# Tuning a minibinder against a DUF1540 protein

Our target is a DUF1540 domain-containing protein from Thiohalomonas denitrificans.

Target sequence: MEKCIETSDVARCSVPECVYNRSARCYAGAITVGSGDLPECDTFHTANDRVPPRPHTAGVGACKSNECRYNDDYECTAERVYIGWVDDFHFIGCLTYAQTAR

Starting binder: MSKYEREAKKAIKKLEKLLKKMVKLGVKEQKGPLSEKEEKRFQKLMTEFGRTAFKFRKDKKVRKLHKKMNLMLKLAIHPEFKNVPIEEAVLNN

A model of the two together, with the target as the first chain:
Amino acid sequence: MEKCIETSDVARCSVPECVYNRSARCYAGAITVGSGDLPECDTFHTANDRVPPRPHTAGVGACKSNECRYNDDYECTAERVYIGWVDDFHFIGCLTYAQTAR
Amino acid sequence: MSKYEREAKKAIKKLEKLLKKMVKLGVKEQKGPLSEKEEKRFQKLMTEFGRTAFKFRKDKKVRKLHKKMNLMLKLAIHPEFKNVPIEEAVLNN
Repeated sequence: MEKCIETSDVARCSVPECVYNRSARCYAGAITVGSGDLPECDTFHTANDRVPPRPHTAGVGACKSNECRYNDDYECTAERVYIGWVDDFHFIGCLTYAQTAR
Repeated sequence: MSKYEREAKKAIKKLEKLLKKMVKLGVKEQKGPLSEKEEKRFQKLMTEFGRTAFKFRKDKKVRKLHKKMNLMLKLAIHPEFKNVPIEEAVLNN
């Protein structure tokens, strides 16, 4: 039933300190977005380990940020998702986030 | 002037040059997909920008340039902004 083309792609990430980041791409299996009220990348991780994780770039597995215009039943409908530092380096999160006008 | 402030001034100049290069790629991406070579170049520029901006993130101008980089990415990739002039919005604001 569900097809791979419905999974949003993490097209770029500007946080090279993350263990999953290689050349501005995310190589986690998937990321989750949302922590409390912030569209934070919940998968971000730093470590001393140097082992690259995966052969595929990540999709967005789930997104708790239900006030985002691209959120549909806690899944992201944006085709391409960008991750980076948000709000003057306050948190690492979804730069694609856009709140609905209501 | 402290060592941090001297290095931050150098970083600001570097970030400005990187941003201009990324803006050119962003404008091209607004019009259609980048080639593999262009995407690799964009990725290298983003990585260098990200490291430099994070290292000097306490500097107000560095934070401002980082906001401009984030704006450029938004304008380049979302179809609803394909007619927004990235150079003007990002470099001339």

Every structure and binding outcome here is a computer prediction, and none has been measured.

## Step 1: Position 63

For binding to the target, mutating Arg63 to Tyr in the binder's third helix is predicted to be harmful. Tyrosine still meets the target's Asp88 and Phe89, even hydrogen bonding to the aspartate, but it gives up a positive charge beside that acid, which may matter. The binder's Asn70 also slips off the target's Leu95. We keep the starting design as the baseline.

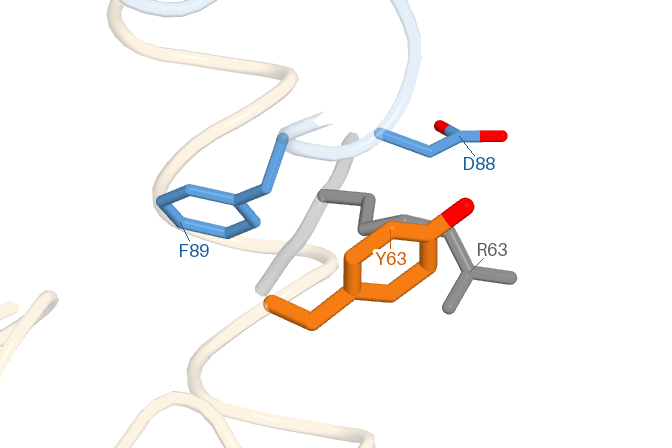
Arg63 to Tyr beside Asp88 and Phe89, with the old side chain gray, the new one orange and target residues blue. In every panel, a dashed line is a polar contact in that particular model; only those that persist from model to model count as bonds in the text.

## Step 2: Positions 54, 69 and 80

Following Phe54 to Tyr, Met69 to Phe and Glu80 to Ile, predicted affinity is essentially unchanged. Tyr54 keeps the target's Glu17, Trp85 and Phe89 as neighbors. Phe69 sits more fully against the target's Ser14, while Ile80 trades a salt bridge to the target's Arg69 for simple contact. Gains and losses may cancel, and we keep none of these.

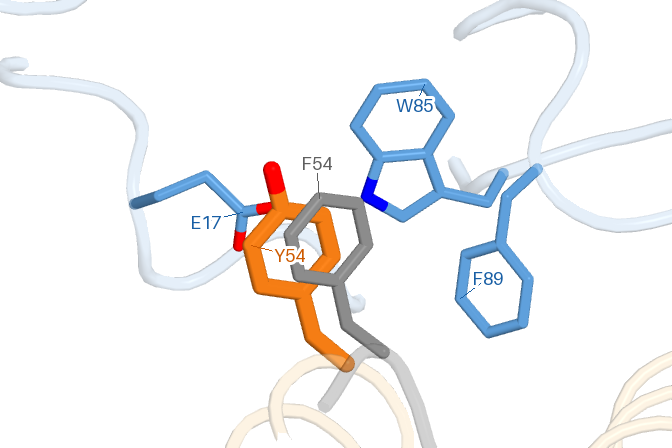
Phe54 to Tyr, with the target's Glu17, Trp85 and Phe89.

## Step 3: Positions 39 and 54

Now we examine Glu39 to Val with Phe54 to Ile, both in the second helix, and the computed result is a loss against the baseline. Valine cannot form the salt bridge to the target's Arg12, and isoleucine reaches the target's Phe89 but no longer Glu17 or Trp85. Either could be responsible.

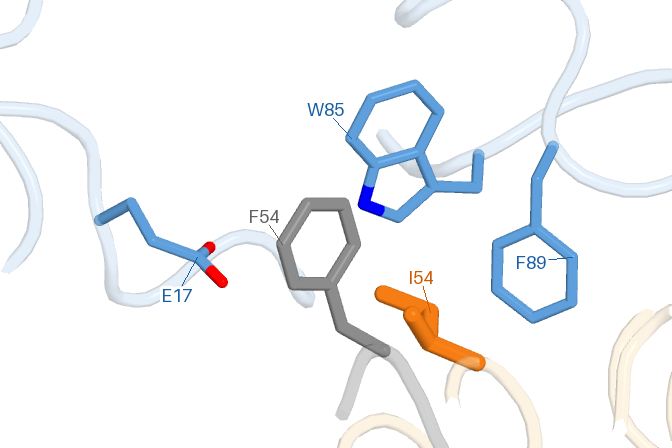
Phe54 to Ile, with the target's Glu17, Trp85 and Phe89.

## Step 4: Positions 42, 57 and 70

If the binder takes on Phe42 to Asp, Arg57 to Tyr and Asn70 to Leu, its predicted engagement is impaired. The original side chains touch the target's Arg12, Phe89 and Leu95 respectively, and Asn70 hydrogen bonds to the backbone of the target's Trp85, which a leucine side chain cannot do. This variant's placement is too uncertain to tell us what replaces them.

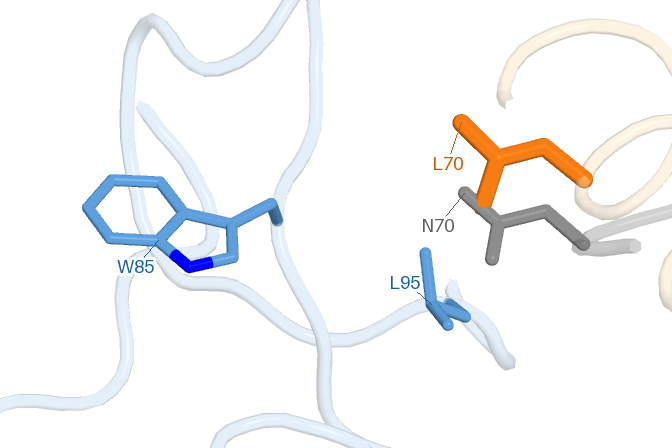
Asn70 to Leu, with the target's Trp85 and Leu95.

## Step 5: Position 46

Met46 to Ile, in the second helix, is predicted to be highly beneficial. Isoleucine keeps contact with the target's Arg12 and Ser14 and adds Ala24. Farther away, the binder's His78 and Glu80 gain hydrogen bonds to the target's Thr96 and Tyr70, although the binder's Arg51 leaves the target's Pro16. The stiffer, branched side chain may seat the whole binder better. This becomes our baseline.

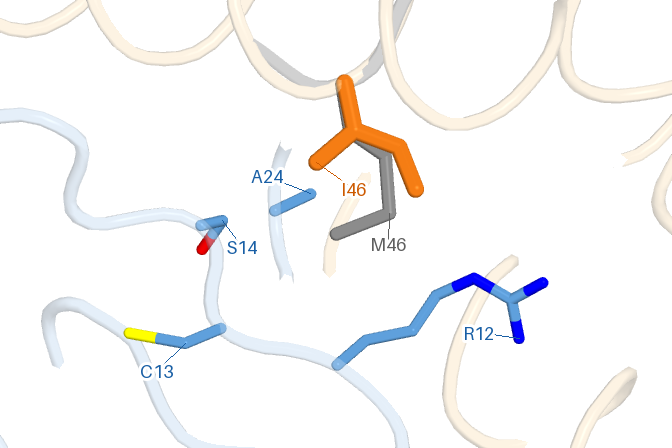
Met46 to Ile, with the target's Arg12, Cys13, Ser14 and Ala24.

## Step 6: Positions 77 and 78

After Ile77 to Lys and His78 to Thr, where the third helix runs into a loop, predicted affinity turns out far lower. Lysine brings a positive charge close to the target's Arg12 and Arg80, probably repelling them, and the binder's Glu29 loses its salt bridge to that Arg80. Threonine also gives up the hydrogen bond to the target's Thr96.

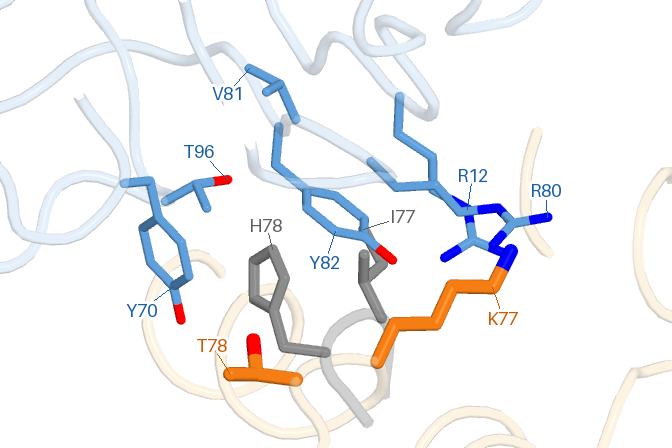
Ile77 to Lys and His78 to Thr, near the target's Arg12, Tyr70, Arg80, Tyr82 and Thr96.

## Step 7: Positions 77 and 78

With Ile77 to Met and His78 to Gln, the modelled result is a gain over the baseline. Methionine, long and uncharged, keeps the target's Arg80 and Tyr82 and extends to Arg12. Glutamine hydrogen bonds to the target's Tyr70 instead of Thr96. We cannot divide the credit, and both mutations go forward.

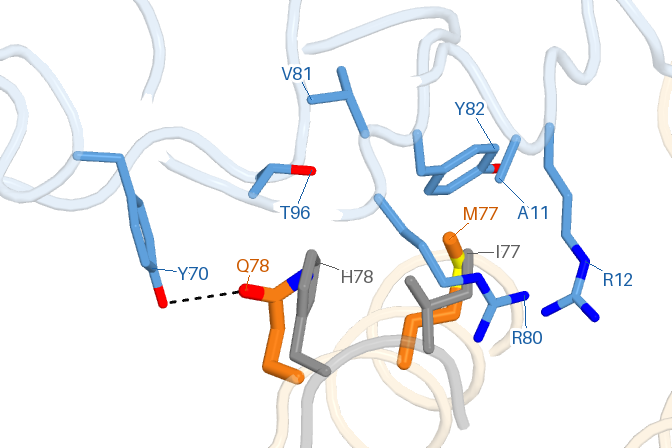
Ile77 to Met and His78 to Gln, near the target's Arg12, Tyr70, Arg80, Tyr82 and Thr96.

## Step 8: Positions 46, 73 and 80

Give the binder Ile46 to Leu, Leu73 to Gln and Glu80 to Asp, and we expect impaired engagement. Leu46 keeps the same neighbors, and Gln73 sets a polar group against the target's Tyr82. The shorter Asp80 still pairs with the target's Arg69, but both it and the binder's Gln78 lack the former hydrogen bonds to the target's Tyr70. The binder's Arg63 also loses its salt bridge to the target's Asp88. These polar losses may explain the drop.

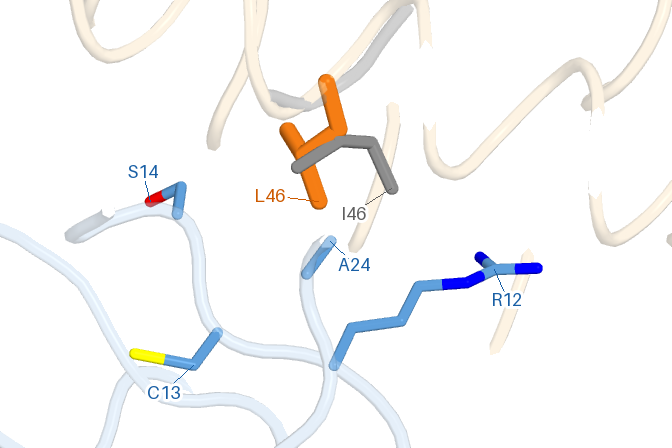
Ile46 to Leu, with the target's Arg12, Cys13, Ser14 and Ala24.

## Step 9: Positions 54 and 66

For predicted binding, Phe54 to Tyr with His66 to Tyr is inconsequential. Both rings rest against the target's Trp85 and Phe89, as before. Tyr66, in the third helix, adds hydrogen bonds to the target's Ser14 and Trp85 backbone, yet these bring no clear benefit, so the baseline stands.

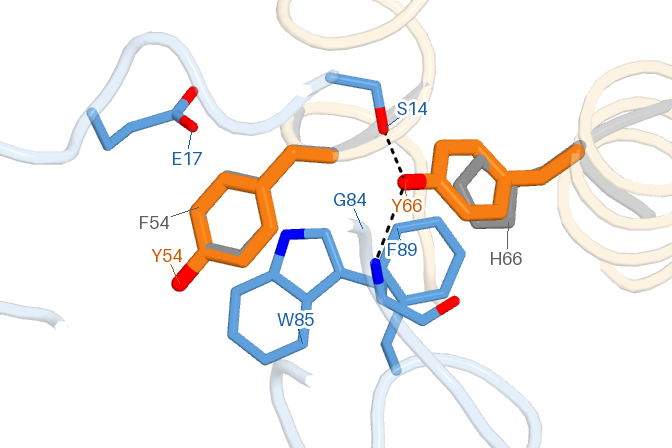
His66 to Tyr and Phe54 to Tyr, with the target's Ser14, Glu17, Trp85 and Phe89.

## Step 10: Positions 39, 46 and 73

Computed affinity following Glu39 to Asn, Ile46 to Asp and Leu73 to Ile is far lower. Asn39 loses the salt bridge to the target's Arg12. Asp46 hydrogen bonds to the target's Ser14 but abandons isoleucine's snug fit there and against Arg12 and Ala24. Since Ile73 still meets the target's Tyr82, the other mutations are the likelier causes.

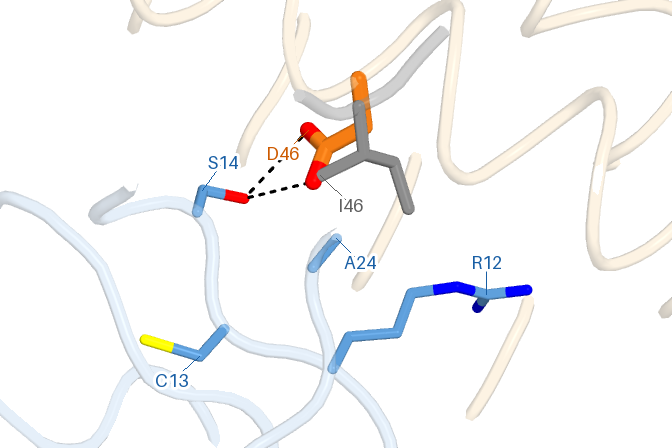
Ile46 to Asp, with the target's Arg12, Cys13, Ser14 and Ala24.

## Step 11: Position 54

We examine Phe54 to Tyr alone, and the prediction is parity with the baseline. The ring still lies against the target's Glu17, Trp85 and Phe89, and the added hydroxyl finds no evident partner. Phenylalanine stays.

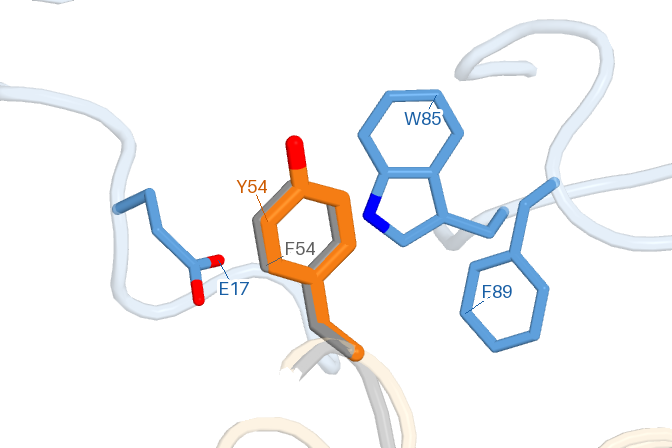
Phe54 to Tyr, with the target's Glu17, Trp85 and Phe89.

## Step 12: Position 46

If the binder reverts Ile46 to Met, its modelled engagement is impaired. Methionine touches the same target residues, Arg12, Ser14 and Ala24, so the contacts alone don't explain this. Together with step 5, it suggests that isoleucine's shape or rigidity is what counts.

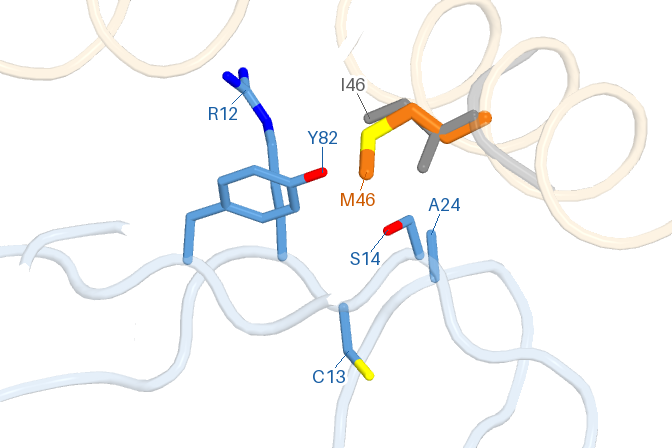
Ile46 to Met, with the target's Arg12, Cys13, Ser14, Ala24 and Tyr82.

## Step 13: Position 66

His66 to Tyr by itself is predicted to be inconsequential. The hydrogen bonds to the target's Ser14 and Trp85 backbone appear again. Such bonds replace ones to water, which may be why they yield so little. We stay with the baseline.

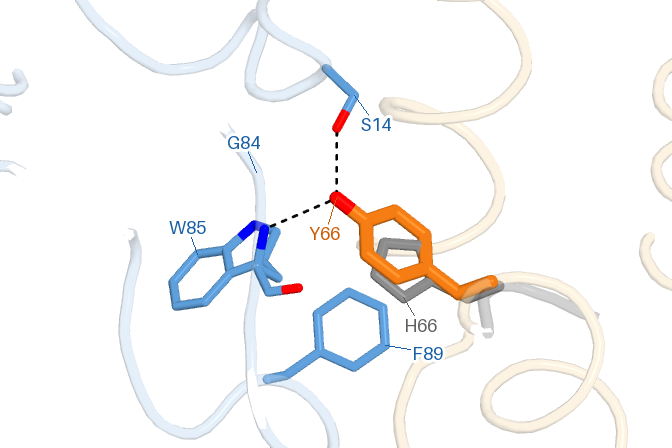
His66 to Tyr, with the target's Ser14, Gly84, Trp85 and Phe89.

## Step 14: Position 54

After Phe54 to Lys, predicted affinity is about the same. Lysine's carbon chain lies along the target's Trp85 and Phe89 while its tip forms a salt bridge with Glu17. So a ring seems optional here, provided the side chain spans the patch. The baseline is unchanged.

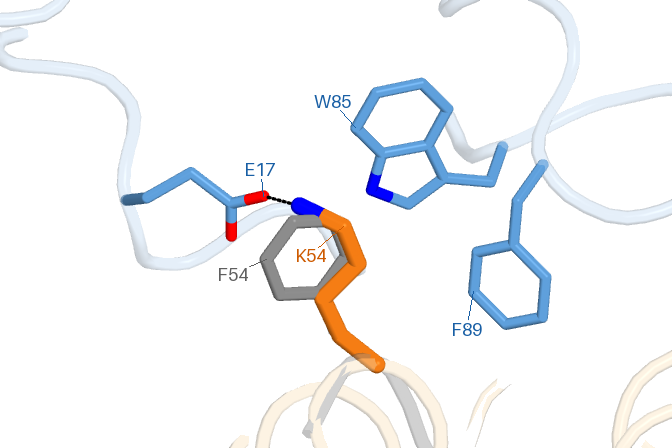
Phe54 to Lys, with the target's Glu17, Trp85 and Phe89.

## Step 15: Positions 49, 66 and 73

For Phe49 to Met, His66 to Tyr and Leu73 to Ile together, the computed result is a gain. Tyr66 makes its familiar hydrogen bonds, Ile73 stays against the target's Tyr82, and position 49 has no lasting target contact before or after. The binder's Thr47 and Asn70 pick up the target's Pro16 and Tyr82. Since Tyr66 alone makes no clear difference, its companions or the combination may adjust how the helices sit. All three enter the baseline.

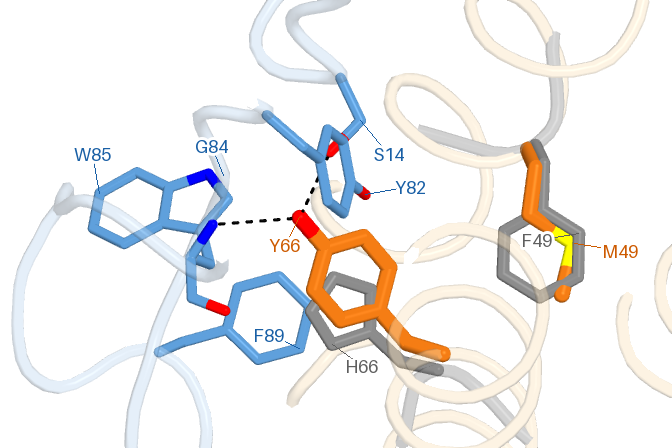
His66 to Tyr and Phe49 to Met, with the target's Ser14, Tyr82, Trp85 and Phe89.

## Step 16: Positions 66 and 70

With Tyr66 to Ser and Asn70 to Tyr, we expect engagement to be impaired. Little Ser66 retains only the target's Phe89. The binder's new Tyr70 leans on the target's Trp85 and Leu95 but loses asparagine's hydrogen bond to the target's Tyr82. Neither position now bonds to the Trp85 backbone, a plausible cause of the decline.

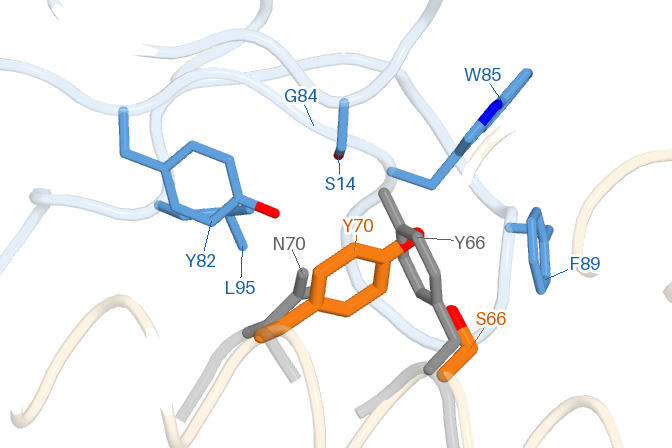
Asn70 to Tyr and Tyr66 to Ser, with the target's Ser14, Tyr82, Trp85, Phe89 and Leu95.

## Step 17: Positions 34, 46 and 78

For modelled binding, Leu34 to His, Ile46 to Leu and Gln78 to Arg are jointly inconsequential. Loop position 34 only grazes the target's Arg12 either way, and Leu46 keeps isoleucine's neighbors. Arg78 swaps the hydrogen bond to the target's Tyr70 for bonds to its backbone at Leu95 and Thr96, while the binder's Asn70 and Lys74 lose theirs to the target's backbone. The exchange may balance out, and we keep the baseline.

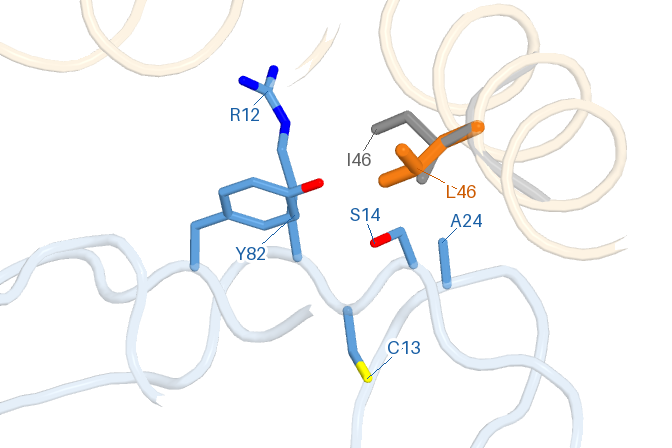
Ile46 to Leu, with the target's Arg12, Cys13, Ser14, Ala24 and Tyr82.

## Step 18: Position 74

Predicted affinity following Lys74 to Val, in the third helix, turns out essentially unchanged. Valine gives up a hydrogen bond to the backbone of the target's Tyr97 and nestles against Leu95 and Gln99, while the binder's Gln78 gains one to the backbone of the target's Arg80. It looks like an even trade, so lysine stays.

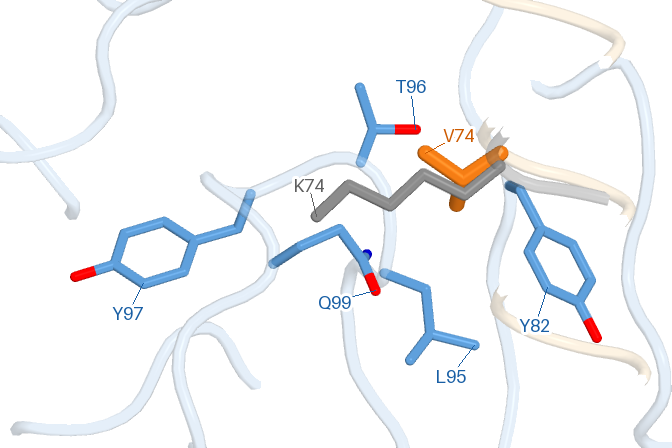
Lys74 to Val, with the target's Tyr82, Leu95, Thr96, Tyr97 and Gln99.

## What this target wants

Our best design comes from step 15 and carries Ile46, Met49, Tyr66, Ile73, Met77 and Gln78. Its interface is confidently modelled, and it is predicted to bind far better than the start.

Final binder: MSKYEREAKKAIKKLEKLLKKMVKLGVKEQKGPLSEKEEKRFQKLITEMGRTAFKFRKDKKVRKLYKKMNLMIKLAMQPEFKNVPIEEAVLNN

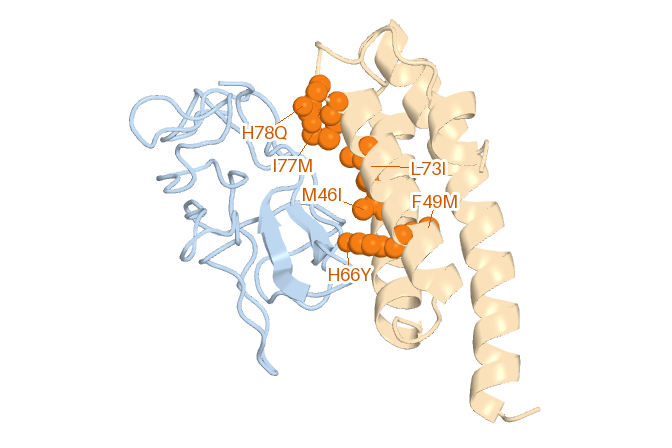
The final complex, with the target pale blue, the binder pale orange and the mutated side chains as orange spheres.

Around the target's Arg12 and Arg80, the predictions favor acids at binder positions 29 and 39, with uncharged, hydrophobic side chains at 42, 46 and 77. Isoleucine at 46 is the clearest single preference, though leucine is tolerated in one combination.

At the target's Trp85 and Phe89, they favor a ring or long lysine at binder position 54, a ring at 66, and asparagine at 70 to bond with the backbone. Positive charges at 63 and 67 complement the target's Asp88. A hydrophobic side chain at 73 suits the target's Tyr82, and polar ones at 78 and 80 suit its Tyr70.

The predictions argue against methionine at 46 and tyrosine at 63. From combined mutations, they also caution against lysine at 77, aspartate at 46, removing the acid at 39 and shrinking 54 or 66.